# Designing a minibinder against CsgH

The target is CsgH, a chaperone of curli-like amyloid fiber formation from Rhizobiaceae. Its binding site consists of two beta strands and nearby loops.

Target sequence: MNGQTILGNSSDPRIKACGVRIGGQEMATLRPFIEGAADLNGSFALSIAKQSPGGSSTTSQKNRFSEGSLGDTQVVINRPGRVRITLVVTDDAGKTLCDLDQTIELSQPMTRI

Starting binder, 73 residues: MLYYEGKARLTFADKNGTPPELYHNAILKVDPKLGKTLEDVYEDYKEEARIVFSAELSRAIALDVTVKFIGED

Predicted structure:
């Protein structure tokens, strides 16, 4: 199955890929991820800013991670909308493992009207 | 238009070290013709926050929500 993956940037050879996975049909679910060495530990910060006719919002998550996994926490955002996604993942030595700053359009649910 | 600031924090159980938290801030733009009270805006915003946090609500420890009026134009 399919969702959208927004890739971040890394210059660290321990990281094979990183970013945010977007899923969900009626509502968007957003989950940050890294893929690479299993012995990575550190912290991450995810921020999602959305503009809409009813106002603006920012949703954020900050957490530690271990064993090369950012965990399974997801954020739910209404479709449709324009969102700015930022992600910074840092290891315990203070080295940036991944950064992402992109604005995307979340599409309307596909089925219809 | 009337403007409110909403803030929400979800605290939930996890094992990755420090207790994880999710935050949601919003600037809410409300048409005064709707006649909504602060309580109405609070309840609307609280529901928005619960939707945003919905994937984690089953393991929530606390949900803190505030709304305040910040101005109009």
């Amino acid at each position: 199955m399919n969702g959208q993956t927004i890739l971040g940037n890394s210059s660290d050879p321990r990281i094979k890929a990183c970013g945010v996975r977007i899923g969900g049909q009626e509502m968007a679910t957003l989950r940050p991820f890294i893929e690479g060495a299993a012995d990575l530990n550190g912290s991450f910060a995810l921020s999602i800013a959305k503009q809409s006719p009813g106002g603006s919002s920012t949703t954020s998550q900050k957490n530690r991670f271990s064993e090369g996994s950012l965990g399974d926490t997801q954020v739910v955002i209404n479709r449709p909308g324009r969102v700015r996604i930022t992600l910074v993942v840092t290891d315990d030595a203070g080295k940036t493992l991944c950064d992402l700053d992109q604005t995307i359009e979340l599409s309307q649910p596909m089925t219809r009207i | 238009m009337l403007y409110y600031e909403g803030k929400a924090r979800l605290t939930f159980a996890d094992k990755n070290g420090t207790p994880p938290e999710l935050y949601h801030n919003a600037i809410l733009k409300v048409d005064p013709k709707l006649g909504k009270t602060l309580e109405d805006v609070y309840e609307d915003y609280k529901e928005e926050a619960r939707i945003v946090f919905s994937a984690e609500l089953s393991r929530a420890i606390a949900l803190d929500v505030t709304v305040k009026f910040i101005g109009e134009d």

The binder's second strand pairs, backbone to backbone, with the target stretch from Gly54 to Ser60, while its helix and the following loop meet target Thr59, Thr73, Gln74 and Val76. All structures and outcomes here come from computer prediction, and none is measured. Each mutant is built on the best design so far, called the parent sequence. Substitutions are always in the binder.

1. If leucine 2 is changed to lysine, predicted binding stays about the same. Neither side chain makes lasting contact with the target from this spot on the first strand, and Leu2 stays.

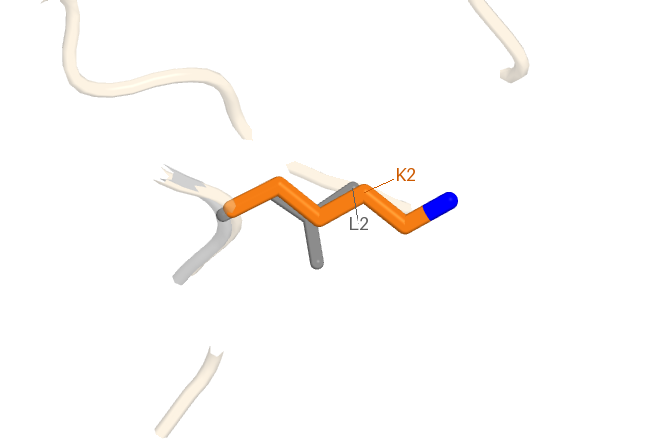
Leucine 2 to lysine, with no target residue close enough to draw; close-ups show old side chains in gray, new ones in orange and target residues in blue. Here and below, any dashes link polar atoms that lie close in one sampled model; only those that persist from model to model count as bonds in the text.

2. Changing glutamate 21 to aspartate leaves the predicted hold looser. Glu21, on the second strand, only brushes target Ser60, Gln61 and Lys62, and the mutant cannot be placed reliably. Aspartate keeps the charge but is shorter and less suited to strands, which may explain the loss.

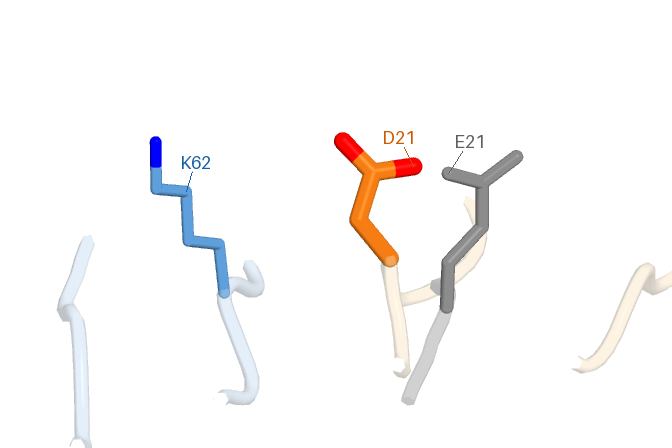
Glutamate 21 to aspartate, with target Lys62.

3. With phenylalanine 12 to leucine and asparagine 16 to aspartate, the modelled hold is essentially unchanged. Phe12, on the first strand, grazed target Thr73, and the loop residue Asn16 grazed target Arg64 and Ser66. Neither replacement keeps a steady contact, while binder His24 shifts from resting against target Thr59 to hydrogen bonding with it. The parent sequence stands.

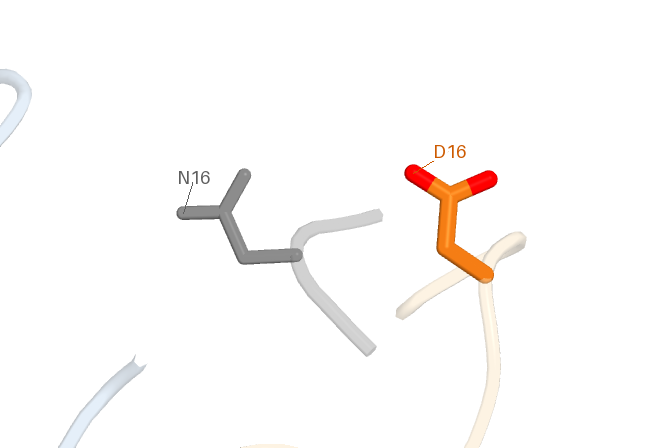
Asparagine 16 to aspartate, with the old binder overlaid on the new pose and no target residue near enough to draw.

4. Once leucine 22 becomes glutamine, the binder is expected to grip more loosely. Leu22 nestles against target Gln61 and Thr73 from the second strand, whereas the mutant has no dependable placement. Although both target residues are polar, their carbon atoms probably favor a nonpolar neighbor.

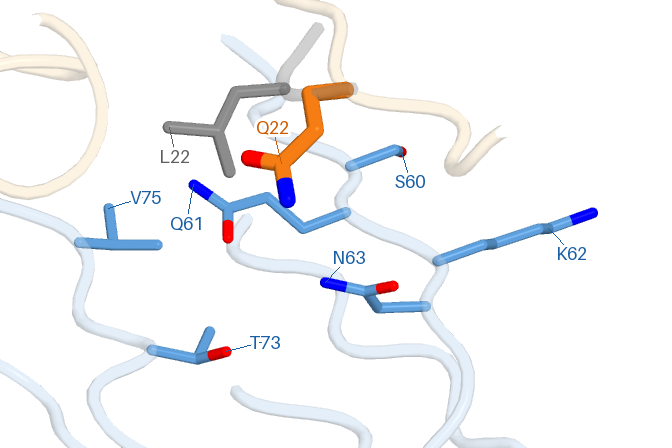
Leucine 22 to glutamine, amid target Ser60 to Asn63, Thr73 and Val75.

5. According to the prediction, the valine 52 to arginine mutant binds worse than the parent sequence. Val52, on the helix, sits against target Thr59 and shares a backbone hydrogen bond with target Val76. The mutant's position is uncertain, but a long, charged side chain plausibly crowds this close approach.

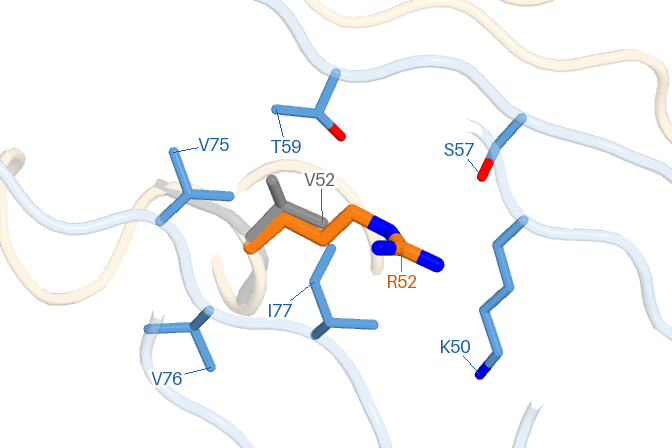
Valine 52 to arginine, overlaid on the earlier pose, with target residues including Thr59 and Val76.

6. If asparagine 25 to serine and valine 52 to phenylalanine are introduced together, predicted binding weakens sharply, and no reliable complex emerges. Asn25 pairs with target Thr58 through its backbone, which serine could also do. That makes the bulky ring near target Thr59 the likelier cause, though the two effects cannot be separated.

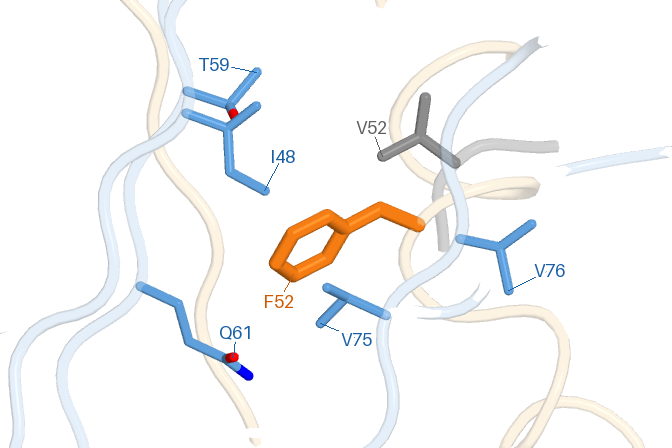
Valine 52 to phenylalanine, with target residues including Thr59, Val75 and Val76.

7. Changing glutamate 48 to phenylalanine and glutamate 56 to threonine leaves the computed hold looser, with the arrangement unresolved. Glu48, on the helix, had no steady target contact. Glu56, in the loop beyond, lay against target Thr73 and hydrogen bonded to the backbone of Gln74. Threonine may be too short to do this, but either substitution could be responsible.

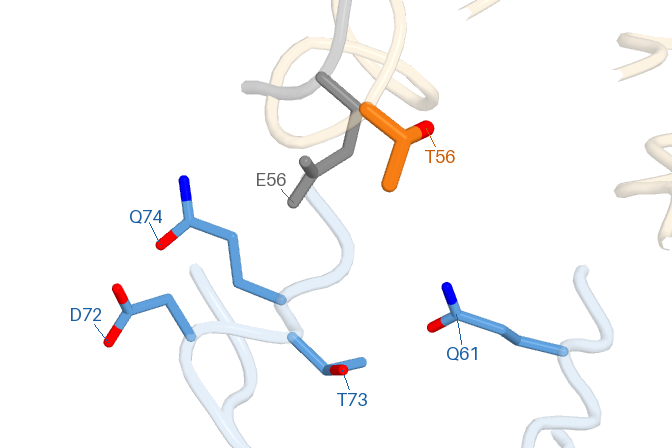
Glutamate 56 to threonine, with target Gln61, Asp72, Thr73 and Gln74.

8. With histidine 24 to asparagine and valine 52 to asparagine, the predicted hold tightens. Both old side chains simply leaned on target Thr59. Asn24, on the second strand, now hydrogen bonds to target Ser57, Thr59 and the backbone of Thr58. Asn52 keeps the backbone pairing with target Val76 and adds hydrogen bonds to that backbone and to Thr59, although binder Leu22 loses contact with target Thr73. Compact amides seem to suit this hydroxyl-rich patch, but neither can be credited alone. This mutant becomes the parent sequence.

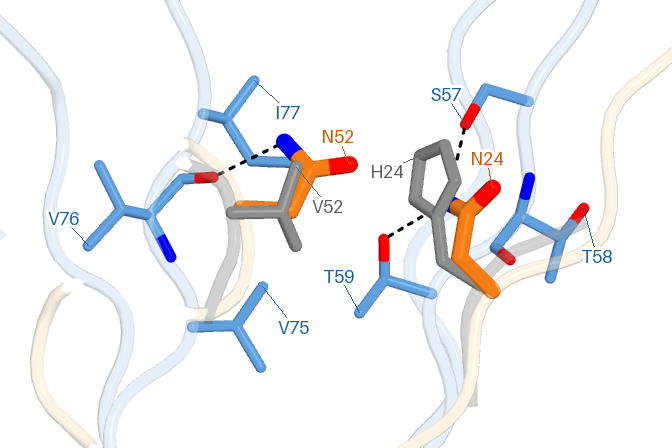
Histidine 24 and valine 52, each to asparagine, with target Ser57 to Thr59 and Val75 to Ile77.

9. Once tyrosine 23 becomes threonine and aspartate 44 becomes glutamate, the binder is predicted to grip more tightly. Thr23 keeps the backbone bond to target Ser60 but gives up the ring's contact with it. Position 44, on the helix, has no steady target contact before or after. Binder Asn24 loses its bond to target Ser57, and binder Glu56 eases away from target Thr73, so the contacts do not explain the gain. Both substitutions carry forward.

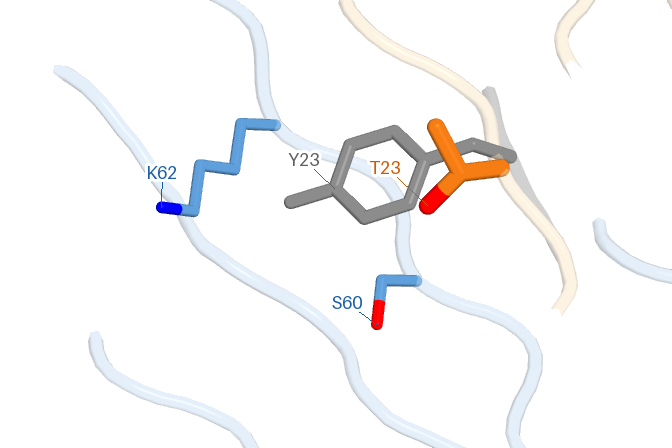
Tyrosine 23 to threonine, with target Ser60 and Lys62.

10. The model has the asparagine 24 to histidine, alanine 55 to aspartate mutant binding far worse, with no trustworthy placement. Asn24 was hydrogen bonding to target Thr58 and Thr59, and the loop residue Ala55 rested against target Gln74. Histidine may disrupt those bonds, while aspartate brings charge to a close contact.

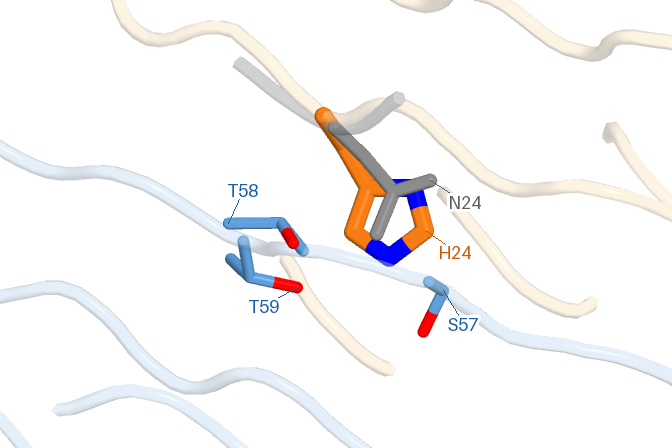
Asparagine 24 to histidine, overlaid on the earlier pose, with target Ser57, Thr58 and Thr59.

11. If threonine 23 to arginine and isoleucine 51 to tryptophan are introduced, binding is expected to weaken greatly. Thr23 paired with the backbone of target Ser60, and Ile51, on the helix, made a hydrophobic contact with target Met27. The mutant has no clear docking position. Tryptophan may be too large there, though arginine could share the blame.

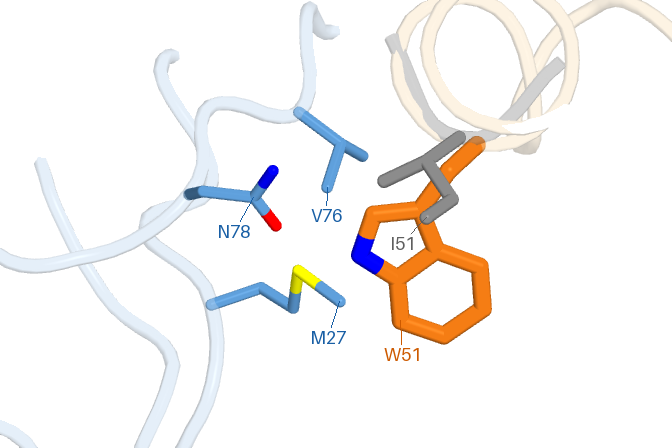
Isoleucine 51 to tryptophan, overlaid on the earlier pose, with target Met27, Val76 and Asn78.

12. Changing alanine 55 and glutamate 56 each to aspartate leaves the predicted hold much looser and the complex ill defined. Ala55 lay against target Gln74, while Glu56 only skimmed target Gln61, Thr73 and Gln74. Both mutants carrying Asp55 fare very poorly, suggesting that charge is unwelcome there, though neither isolates it.

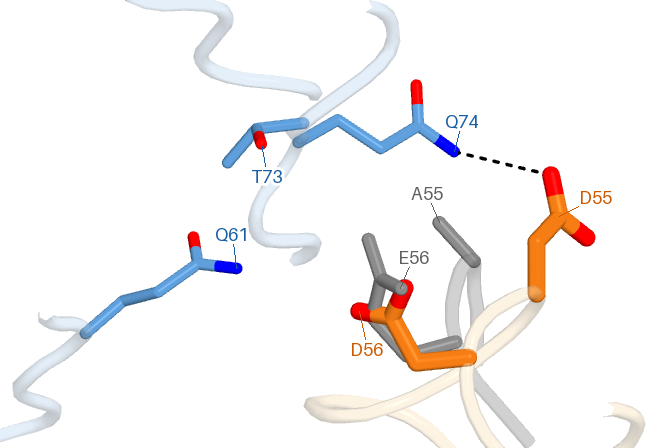
Alanine 55 and glutamate 56, each to aspartate, with target Gln61, Thr73 and Gln74.

13. With threonine 18 to serine and glutamate 21 to aspartate, both on the second strand, the computed hold loosens. Ser18 settles against target Arg64, which threonine only grazed, and Asp21 retains the backbone bond to target Lys62. These contacts do not account for the loss, but Asp21 was also unfavorable alone.

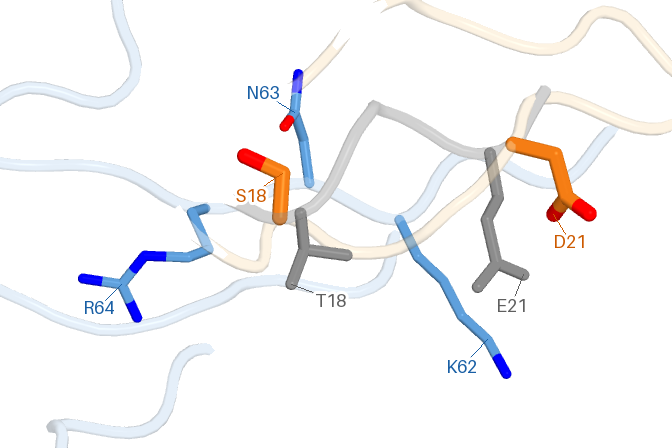
Threonine 18 to serine and glutamate 21 to aspartate, with target Lys62, Asn63 and Arg64.

14. Once threonine 23 becomes isoleucine, the modelled grip is looser. The backbone bond to target Ser60 survives, so the contacts offer no explanation. Both side chains suit strands, and threonine's smaller size or hydroxyl may be the advantage.

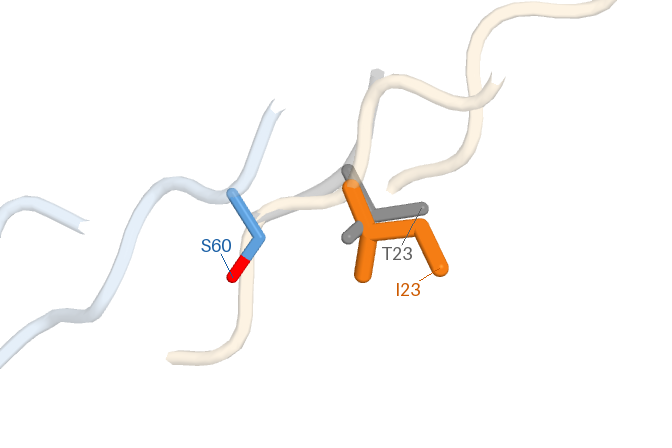
Threonine 23 to isoleucine, with target Ser60.

15. According to the prediction, the asparagine 24 to leucine, serine 54 to lysine mutant binds far worse, and it cannot be docked with confidence. Leucine's side chain cannot make Asn24's hydrogen bonds to target Thr58 and Thr59. Ser54, on the helix, just reached target Val76, where a long lysine could also interfere.

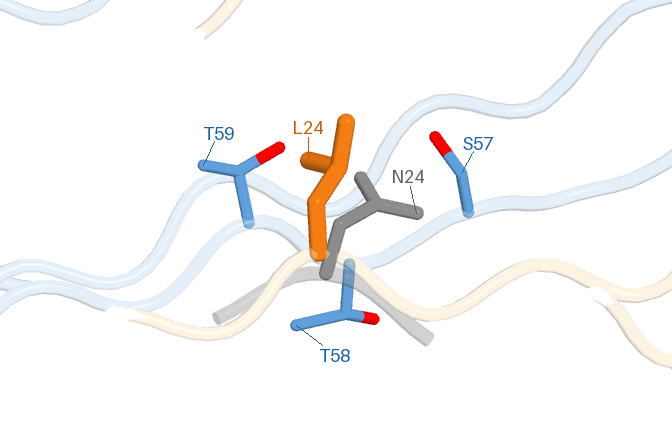
Asparagine 24 to leucine, overlaid on the earlier pose, with target Ser57, Thr58 and Thr59.

16. If proline 20 is changed to arginine, predicted binding improves greatly. Arg20, on the second strand, keeps proline's contact with target Asn63 and adds a hydrogen bond to the backbone of target Arg64, plausibly anchoring this end of the strand. Binder Lys15 gains a salt bridge with target Asp72, and binder Phe12 and Leu22 close onto target Thr73. The Glu21 backbone bond to target Lys62 and the Ala55 contact with target Gln74 are lost. Arg20 is kept.

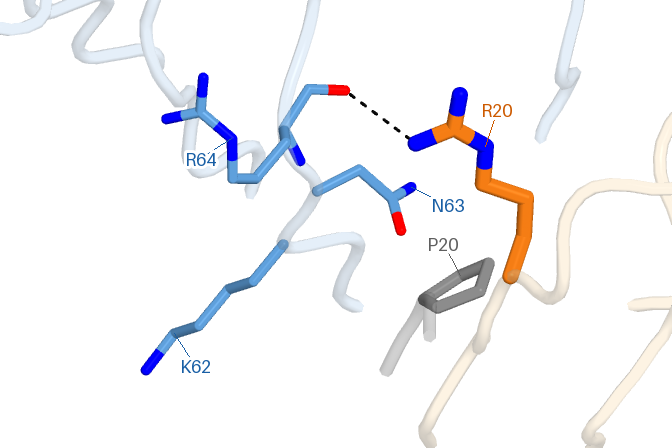
Proline 20 to arginine, with target Lys62, Asn63 and Arg64.

This last mutant is the best overall, combining Arg20, Thr23, Asn24, Glu44 and Asn52. It is predicted to bind far better than the starting design, with a confidently modelled interface.

Final binder: MLYYEGKARLTFADKNGTPRELTNNAILKVDPKLGKTLEDVYEEYKEEARINFSAELSRAIALDVTVKFIGED

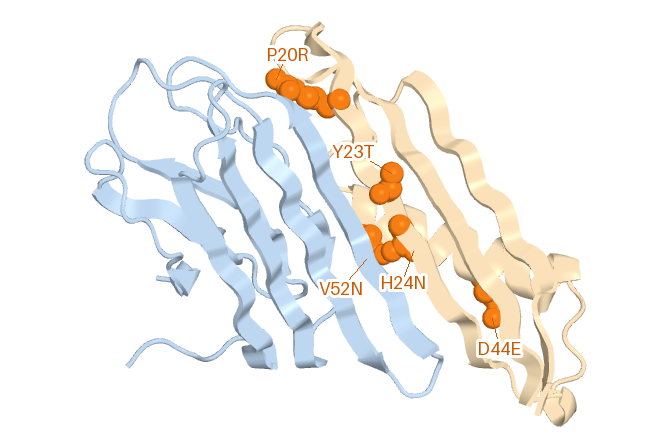
The final complex, with the target pale blue, the binder pale orange and side chains that differ from the start as orange spheres.

## What CsgH wants from a binder

The predictions favor a strand whose positions 23, 25, 27 and 29 pair with the backbone of target Ser60, Thr58, Ser56 and Gly54. Around target Thr59, they favor compact hydrogen-bonding side chains, supplied together by binder Asn24 and Asn52. At position 20, they prefer arginine to proline, with a bond to the backbone of target Arg64.

Nonpolar support comes from binder Leu22 and Phe12 against target Thr73, and from Ile51 against target Met27. Binder Lys15 offers a positive charge to target Asp72, and Glu56 reaches the backbone of target Gln74.

The predictions argue against aspartate at binder position 21, glutamine at 22, isoleucine in place of Thr23, and arginine at 52. On the less certain evidence of paired substitutions, they also disfavor replacing Asn24, shortening Glu56, aspartate at 55, and large aromatic rings at 51 or 52.